Design review of a minibinder against a DUF995 domain-containing protein

The target was a DUF995 domain-containing protein from Comamonadaceae, or possibly one domain of it.

Target sequence: MRTFILYFLAAFLTTSAIAQSTVGELLDKGAKKLAKEDYLAMMPMRVQYQWPNRQGEGDLVFRADGSLSGSEHHYSSRSESPATGTHVLEDDGKWCMKKHMPVWNSRTDQCWHNYKLGDDYYGALSDDKGARAIKVKSISRVQ

Starting binder, 73 residues: MKTKEEVLVQVLQLLESGDSDAKEKIVEIVKEYLKEVNANGYLLKFFEDAADDAEDEEELVEYVEELFNQFVS

Predicted structure:
Amino acid sequence: MRTFILYFLAAFLTTSAIAQSTVGELLDKGAKKLAKEDYLAMMPMRVQYQWPNRQGEGDLVFRADGSLSGSEHHYSSRSESPATGTHVLEDDGKWCMKKHMPVWNSRTDQCWHNYKLGDDYYGALSDDKGARAIKVKSISRVQ
Amino acid sequence: MKTKEEVLVQVLQLLESGDSDAKEKIVEIVKEYLKEVNANGYLLKFFEDAADDAEDEEELVEYVEELFNQFVS
Repeated sequence: MRTFILYFLAAFLTTSAIAQSTVGELLDKGAKKLAKEDYLAMMPMRVQYQWPNRQGEGDLVFRADGSLSGSEHHYSSRSESPATGTHVLEDDGKWCMKKHMPVWNSRTDQCWHNYKLGDDYYGALSDDKGARAIKVKSISRVQ
Repeated sequence: MKTKEEVLVQVLQLLESGDSDAKEKIVEIVKEYLKEVNANGYLLKFFEDAADDAEDEEELVEYVEELFNQFVS
């Protein structure tokens, strides 16, 4: 009983609904960490993403002048907020941003590390090999 | 008043405790914090939705960390 429960709990945890790659797994598959020049080459850069908890989505444009704008949408409440702010690219590819979502009275300051694997992009909140990496829905250069 | 980081420490301690009511205690602590720091109630609503979707304490804590990182300064 105890051994079976332990295996069941471990299997359940490892098969969770948020089955996402880690940074280390992406690197093992040949992913490349984005450098500062990779981001700059894509600007003005439109990023469409689902929140990690899948309860909402964002659609943001990032510009070479350090500005960002767009919107965030929370699904179940059908609430949308504009998002504005700034972003900074560090030489090592750490990408930091300050966002303000006034409808929700929300401000945040966060940094991302992004990785490219084939045609797909993944973002993580740290570059530790164990960090969770979340697939981005799309990245495209805006005309 | 507690900081975002102090709340996260408490949440992680509850996760590691193994208490049978850890999930319920985590939900209460996070709700109280969000009511204090977000007067218009949107972040509390976002948390309630995420907490209802979480299957266990570990996933709940992942959602707390993500919500705090995305929306709480």

The site lay mostly on the target's strands, including His74, Met101 and the stretch from Asn105 to Gln110. It also took in Val103 and Trp104 in a helix, and loop residues such as Trp51, Pro52, Asn53, Leu125 and Arg132. The binder faced it with helices 3 and 4 and the adjoining loops. All structures and outcomes described here were computed predictions, with none measured by experiment. Each trial edited the parent sequence, meaning the best design up to that point, and was compared with it.

Trial 1. Summary for L15Y/E66F: a predicted setback. Binder position 15, in helix 1, had no lasting target contact as either residue. In helix 4, Glu66 had rested against target Pro52, hydrogen-bonded to the Asn53 backbone and formed a salt bridge with Arg132. Phe66 lay against target Tyr49, Trp51 and Pro52, while binder Gln70 left Trp51 and bonded to target Lys99. The added packing may not have repaid the lost polar contacts, although this trial did not separate the edits.

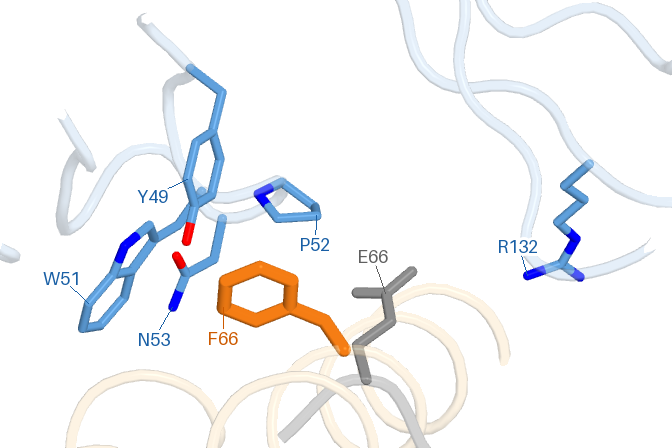
E66F among target Tyr49, Trp51, Pro52, Asn53 and Arg132, with the old side chain gray, the new one orange and the target's residues blue. Only one of the repeated predictions is pictured each time, with dashes for its possible hydrogen bonds; the discussion ignores those that don't recur across predictions.

Trial 2. With F71H, the binder was expected to bind far less tightly. Phe71, at the end of helix 4, had nestled against target Trp51, Met101 and Trp104, with a backbone hydrogen bond to Ser106. His71 still bonded to Ser106 but lost the packing, and binder Asn69 let go of target Thr108 and Leu125. A smaller, more polar ring seemed a poor match for this hydrophobic cluster.

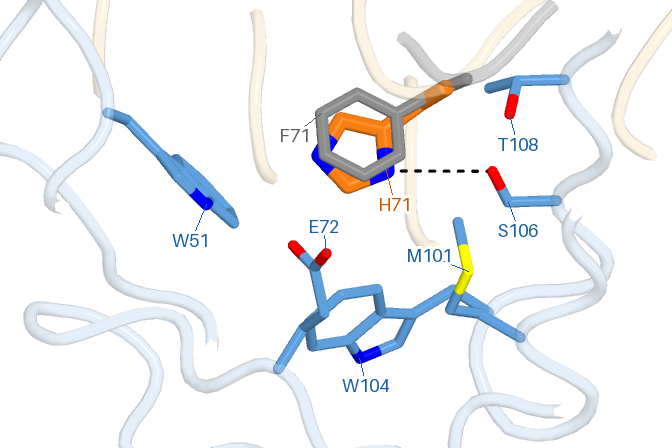
F71H with target Trp51, Met101, Trp104 and Ser106.

Trial 3. Per the model, N69A probably enhanced recognition of the target. In helix 4, Ala69 kept the backbone hydrogen bond to target Thr108 and the contact with Leu125, and added packing against Gln110. Binder Ala50 gained a backbone bond to target Gln55, and binder Glu66 reached target Ile134, while binder Tyr42 and Gln70 lost their packing against target Val103 and Trp51, respectively. A small, helix-favoring residue may have let the helix settle better against the strands. N69A was carried forward into the parent sequence.

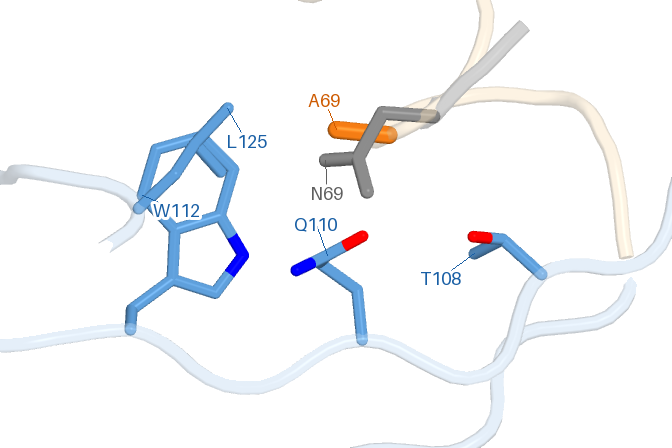
N69A with target Thr108, Gln110, Trp112 and Leu125.

Trial 4. Summary for F46L/S73T: a large predicted setback. Phe46, in helix 3, had sat against target Trp51, His74 and Trp104. The binder's terminal Ser73 had lain along target Arg107, their backbones hydrogen-bonded. The variant could not be placed reliably on the target, so there were no new contacts to show which edit was responsible.

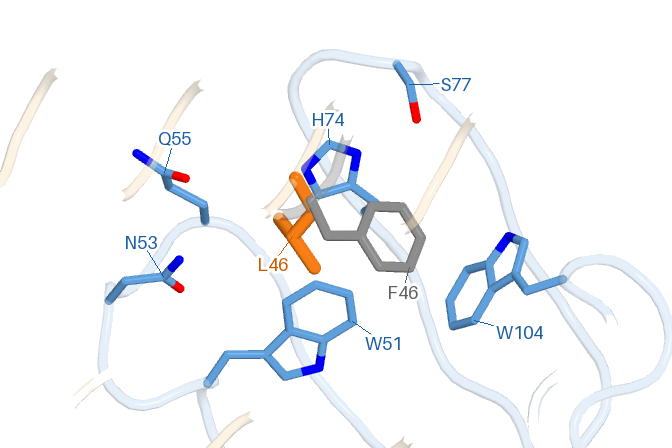
F46L, with the variant laid onto the earlier design's pose, near target Trp51, His74 and Trp104.

Trial 5. With E65R/V72A, binding was expected to be much weaker. Glu65, in helix 4, had formed a salt bridge with target Arg132, whereas Arg65 only grazed target Leu125. In the binder's tail, Ala72 preserved the backbone bond that Val72 had made to target Thr108. Binder Glu62 also came away from Arg132, and binder Ala50 from target Gln55. Placing a positive charge near Arg132 was a plausible cause, though the loss of valine could have contributed.

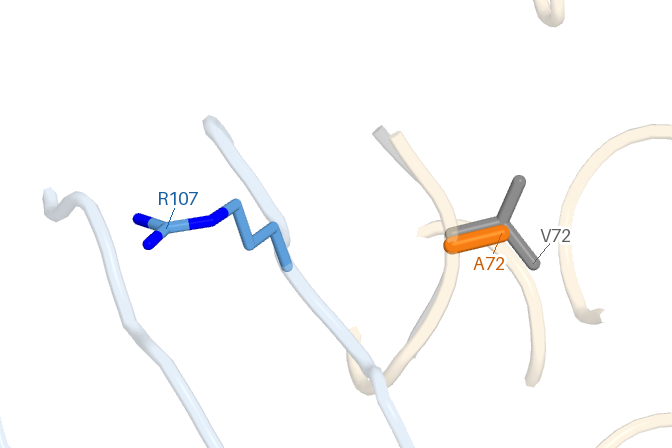
V72A beside target Arg107.

Trial 6. Per the model, F46L alone probably impaired recognition severely. Where Phe46 had engaged target Trp51, His74 and Trp104, the leucine variant gave no dependable binding arrangement. This edit was therefore enough to produce a loss like that of trial 4. Leucine is also hydrophobic, which suggested that these target rings needed the size and flat face of an aromatic partner.

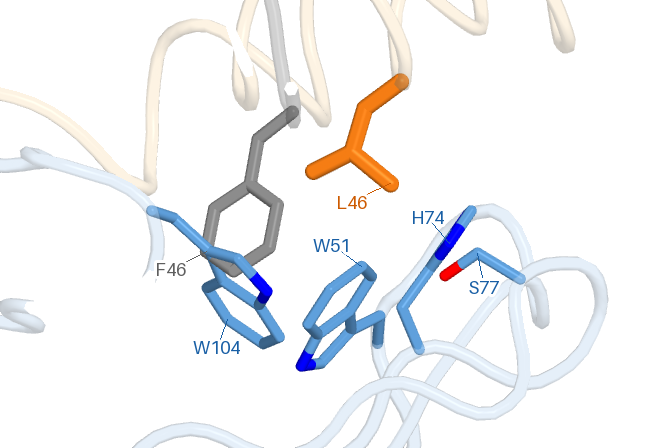
F46L with target Trp51, His74, Ser77 and Trp104.

Trial 7. Summary for F71H, now on the parent sequence carrying Ala69: a large predicted setback. This time His71 retained the packing against target Trp51 and Trp104 and the backbone bond to Ser106, but not the contact with Met101. In helix 3, binder Asp49 lost its contacts with target Gln55 and His74, and binder Ala50 its bond to Gln55. A new bond from binder Tyr63 to target Arg54 did not compensate. Even when seated in the cluster, histidine appeared unable to stand in for phenylalanine.

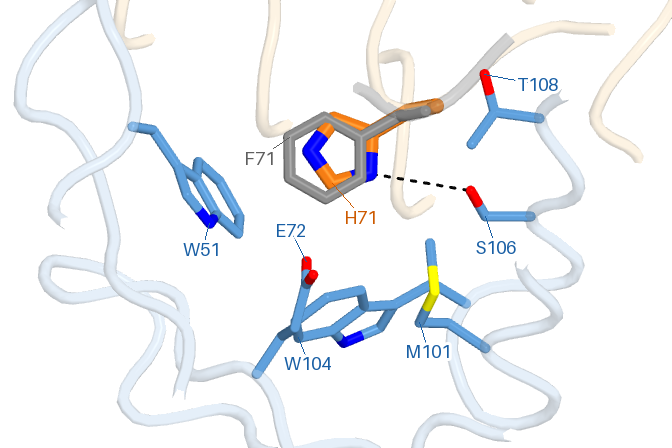
F71H among target Trp51, Glu72, Met101, Trp104 and Ser106.

Trial 8. With N40M, the binder was expected to hold the target far less tightly. Asn40, in the loop before helix 3, had hydrogen-bonded to the backbone of target Val103 and Trp104. No trustworthy placement emerged for the variant. Methionine lacks the amide group of asparagine, so the edit probably removed a polar anchor for this loop.

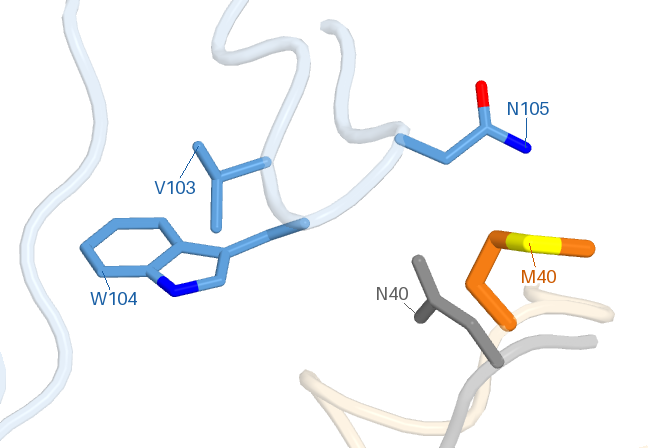
N40M next to target Val103, Trp104 and Asn105.

Trial 9. Per the model, D53S/F71W probably did great harm to recognition. Binder Asp53, in helix 3, had only brushed target Asn53 and Gln55, while binder Phe71 had fitted against target Trp51, Met101 and Trp104. The variant's position on the target was uncertain. Tryptophan may have been too bulky for that space, but its effect could not be separated from that of D53S.

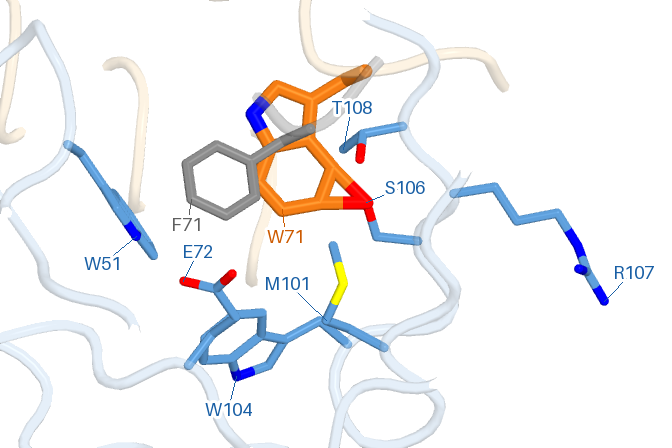
F71W with target Trp51, Met101, Trp104 and Ser106.

Trial 10. Summary for Y42L: a predicted setback. Both tyrosine and leucine at this helix 3 position leaned on target Trp104, and the only contact lost was between binder Asp49 and target Gln55. The contacts explained little here, although an aromatic ring may simply have covered the tryptophan better.

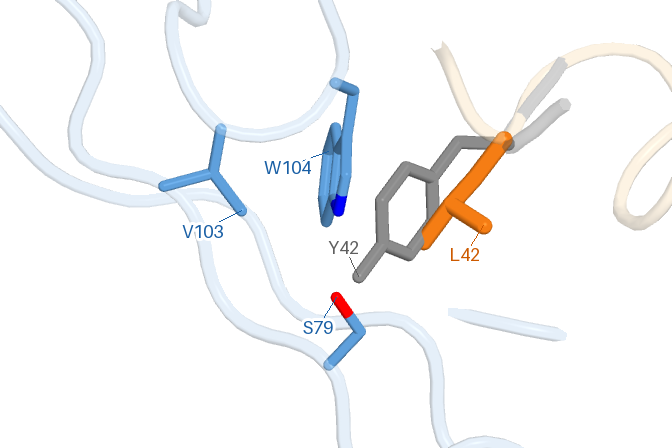
Y42L near target Ser79, Val103 and Trp104.

Trial 11. With Y63D/Q70D, much looser binding was expected. Both edits fell in helix 4, where Tyr63 had rested on target Asn53 and Gln70 had lightly touched a largely hydrophobic target patch including Tyr49, Trp51, Pro52 and Trp112. The variant yielded no reliable complex. Aspartate is costly to bury and is a poor helix former, so either edit could have hurt.

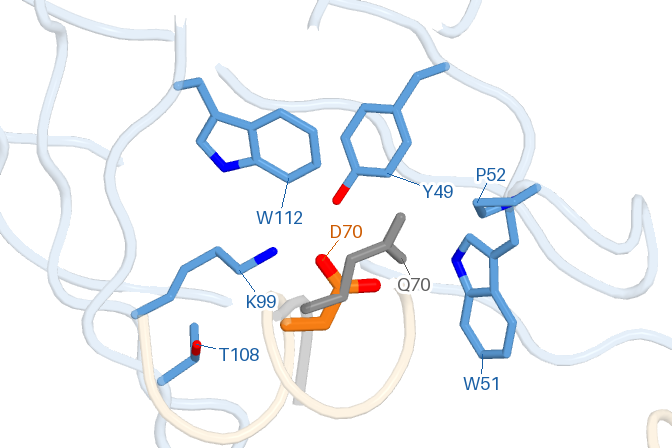
Q70D, with the variant laid onto the earlier design's pose, among target Tyr49, Trp51, Pro52, Lys99 and Trp112.

Trial 12. Per the model, E66F/S73P probably impaired recognition of the target. Phe66 again met target Tyr49, Trp51 and Pro52, giving up the glutamate's salt bridge to Arg132 and its packing against Ile134. Pro73, which has no backbone amide hydrogen, lost the bond to target Arg107 and scarcely reached that residue. Binder Ala69 gained contact with target Trp112 but lost its backbone bond to Thr108. Each edit removed a polar interaction, so both may have contributed.

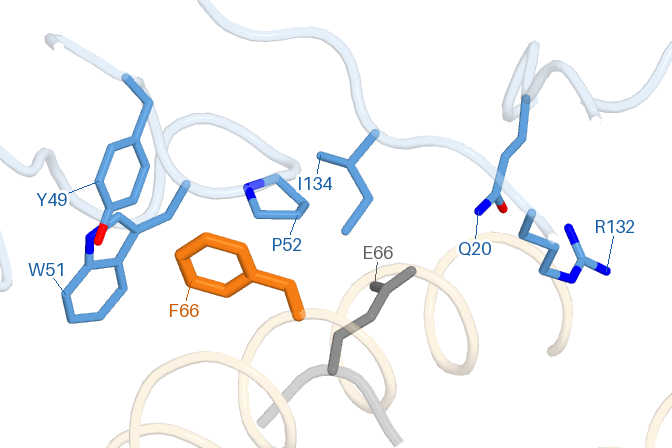
E66F with target Tyr49, Trp51, Pro52, Arg132 and Ile134.

Trial 13. Summary for F71N: a large predicted setback. Asn71 kept none of the phenylalanine's contacts with target Trp51, Met101, Trp104 and Ser106. The binder shifted, and its Asn38 lost the hydrogen bonds to the backbone of target Trp104 and Asn105. This suggested that the ring at position 71 helped hold the whole interface in register.

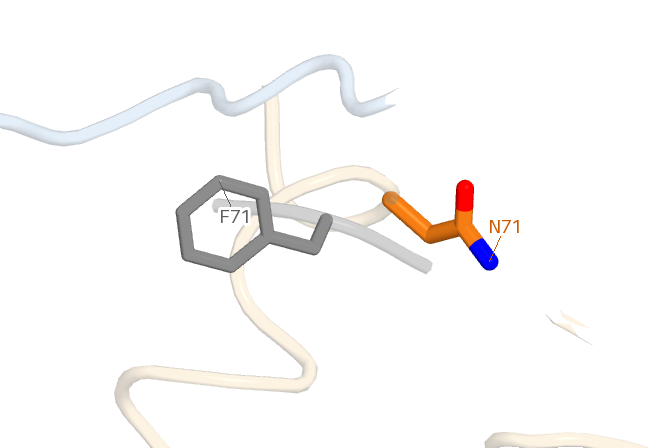
F71N, with the old binder laid onto the new pose and no target residue close enough to be drawn.

Trial 14. With V9K/S73E, the binder was expected to bind more tightly. Position 9, in helix 1, made no persistent target contact before or after. Glu73 kept the serine's backbone pairing and packing with target Arg107. Elsewhere, binder Asp53 and Tyr63 gained hydrogen bonds to target Gln55 and Asn53, respectively, and binder Ala69 reached target Trp112. A negative charge near Arg107 may have helped, but no salt bridge appeared, and neither edit could be credited alone. Both were carried forward into the parent sequence.

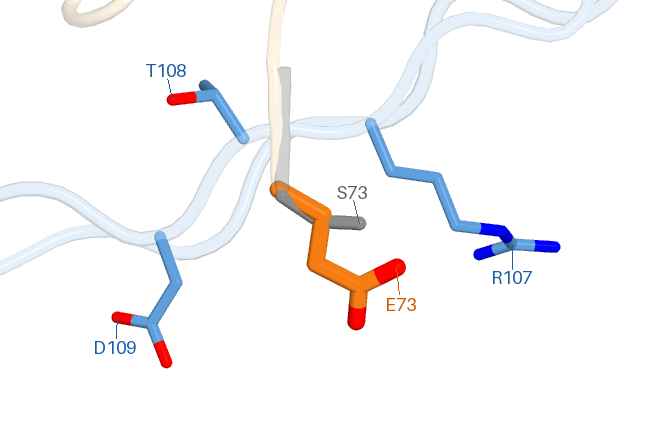
S73E beside target Arg107, Thr108 and Asp109.

Trial 15. Per the model, Y63D/E66F probably weakened recognition. Asp63 still touched target Asn53 but lost the tyrosine's hydrogen bond to it and the packing against Pro52. Phe66 spread across target Pro52, Trp112, Leu125 and Ile134 at the expense of the Arg132 salt bridge. Binder Asp53 also lost a bond to target Asn53, and binder Leu67 left Pro52. The broader hydrophobic contact apparently did not offset these losses.

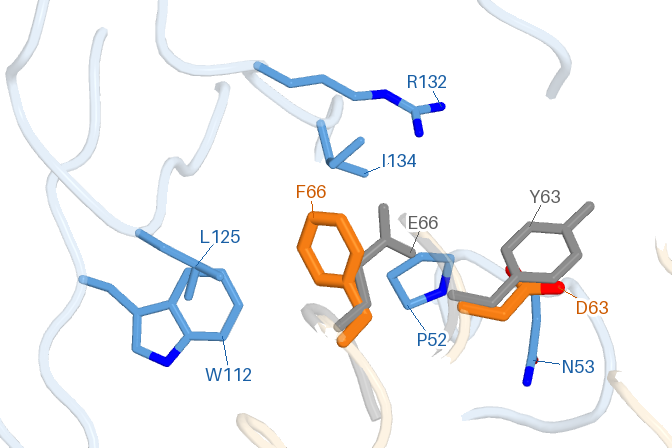
E66F and Y63D with target Pro52, Asn53, Trp112, Leu125, Arg132 and Ile134.

Trial 16. Summary for Y42R/L43A: a large predicted setback. In helix 3, Tyr42 had lain against target Trp104 and Leu43 against target Ser106. The model found no convincing placement for the variant. A charged group beside the tryptophan, a gap left by shortening the leucine, or both could have been responsible.

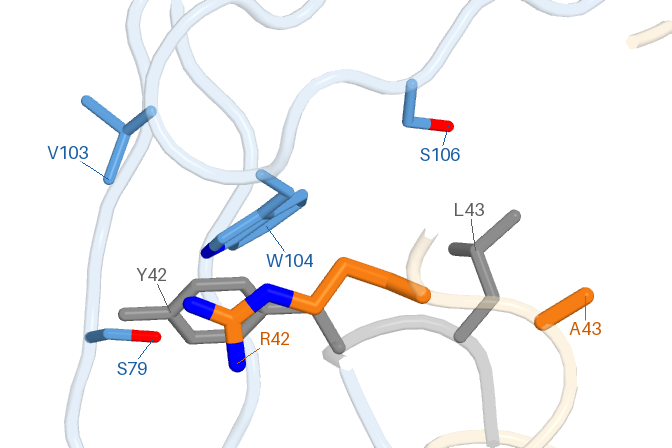
Y42R and L43A near target Ser79, Val103, Trp104 and Ser106.

Trial 17. With L15Y, the binder was expected to bind about as tightly as before. Neither residue at this helix 1 position held a lasting contact with the target, and the edit was not kept. Although the parent sequence had since changed, this result pointed to E66F as the likelier cause of the setback in trial 1.

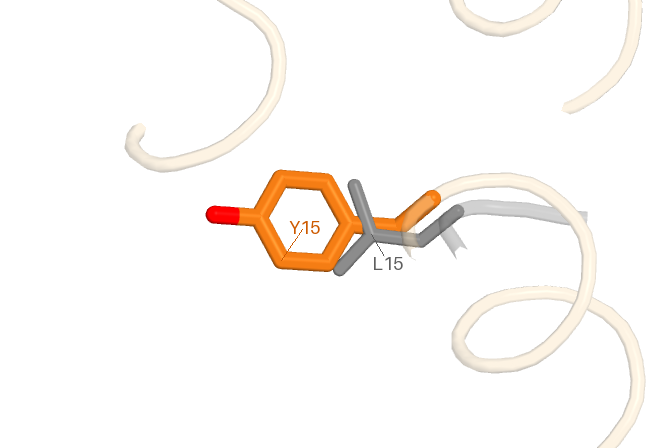
L15Y, with no target residue close enough to be drawn.

Trial 18. Per the model, Y63W/F71L probably impaired recognition greatly. Trp63 lay against target Asn53 and Arg54, without the tyrosine's hydrogen bond to Asn53 or contact with Pro52. Leu71 made no stable contact with the target's hydrophobic cluster. The binder shifted, its Asn38 releasing the backbone of target Trp104 and Asn105, and new salt bridges from binder Asp53 and Glu59 to target Arg54 did not rescue it. The resemblance to trial 13 implicated F71L without isolating it.

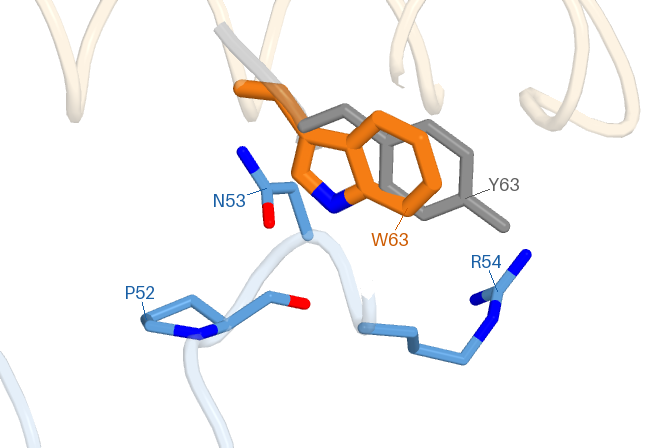
Y63W with target Pro52, Asn53 and Arg54.

The best design overall came from trial 14 and differed from the start by V9K/N69A/S73E. It was predicted to bind better than the starting binder, and its interface was modelled with confidence.

Final sequence: MKTKEEVLKQVLQLLESGDSDAKEKIVEIVKEYLKEVNANGYLLKFFEDAADDAEDEEELVEYVEELFAQFVE

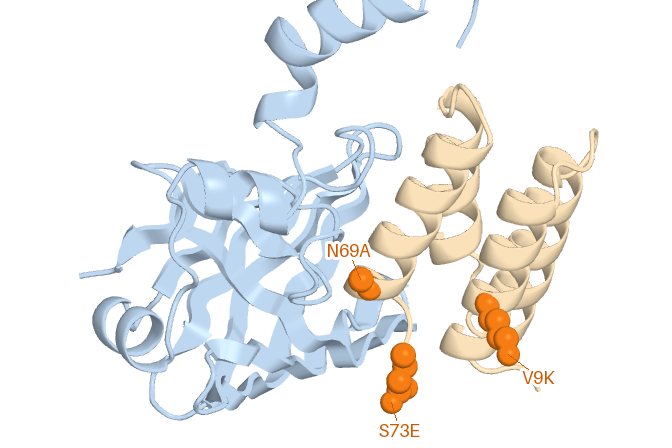
The whole final complex, with the target pale blue, the binder pale orange and the side chains that differ from the start as orange spheres.

Above all, the predictions favored phenylalanine at binder positions 46 and 71, both set against target Trp51 and Trp104, with Phe46 also meeting target His74 and Phe71 meeting target Met101. Beside this core, they preferred tyrosine to leucine at binder position 42, and asparagine to methionine at position 40, where it bonded to the target backbone. A small alanine at position 69 was the only improvement traced to a single edit.

Around the edge, the favored design kept binder Glu65 and Glu66 paired with target Arg132, binder Tyr63 against target Pro52 and Asn53, and a tail whose backbone bonded to target Arg107 and Thr108. The evidence for these features, and for binder Lys9 and Glu73, came from paired edits and was less certain.

The clearest changes to avoid were leucine at binder position 46, histidine or asparagine at 71, and methionine at 40. Paired edits also argued against leucine or tryptophan at 71, arginine at 42 or 65, alanine at 43, aspartate at 63 or 70, and proline at 73. Every variant that traded the Glu66 salt bridge for phenylalanine packing was predicted to bind less well.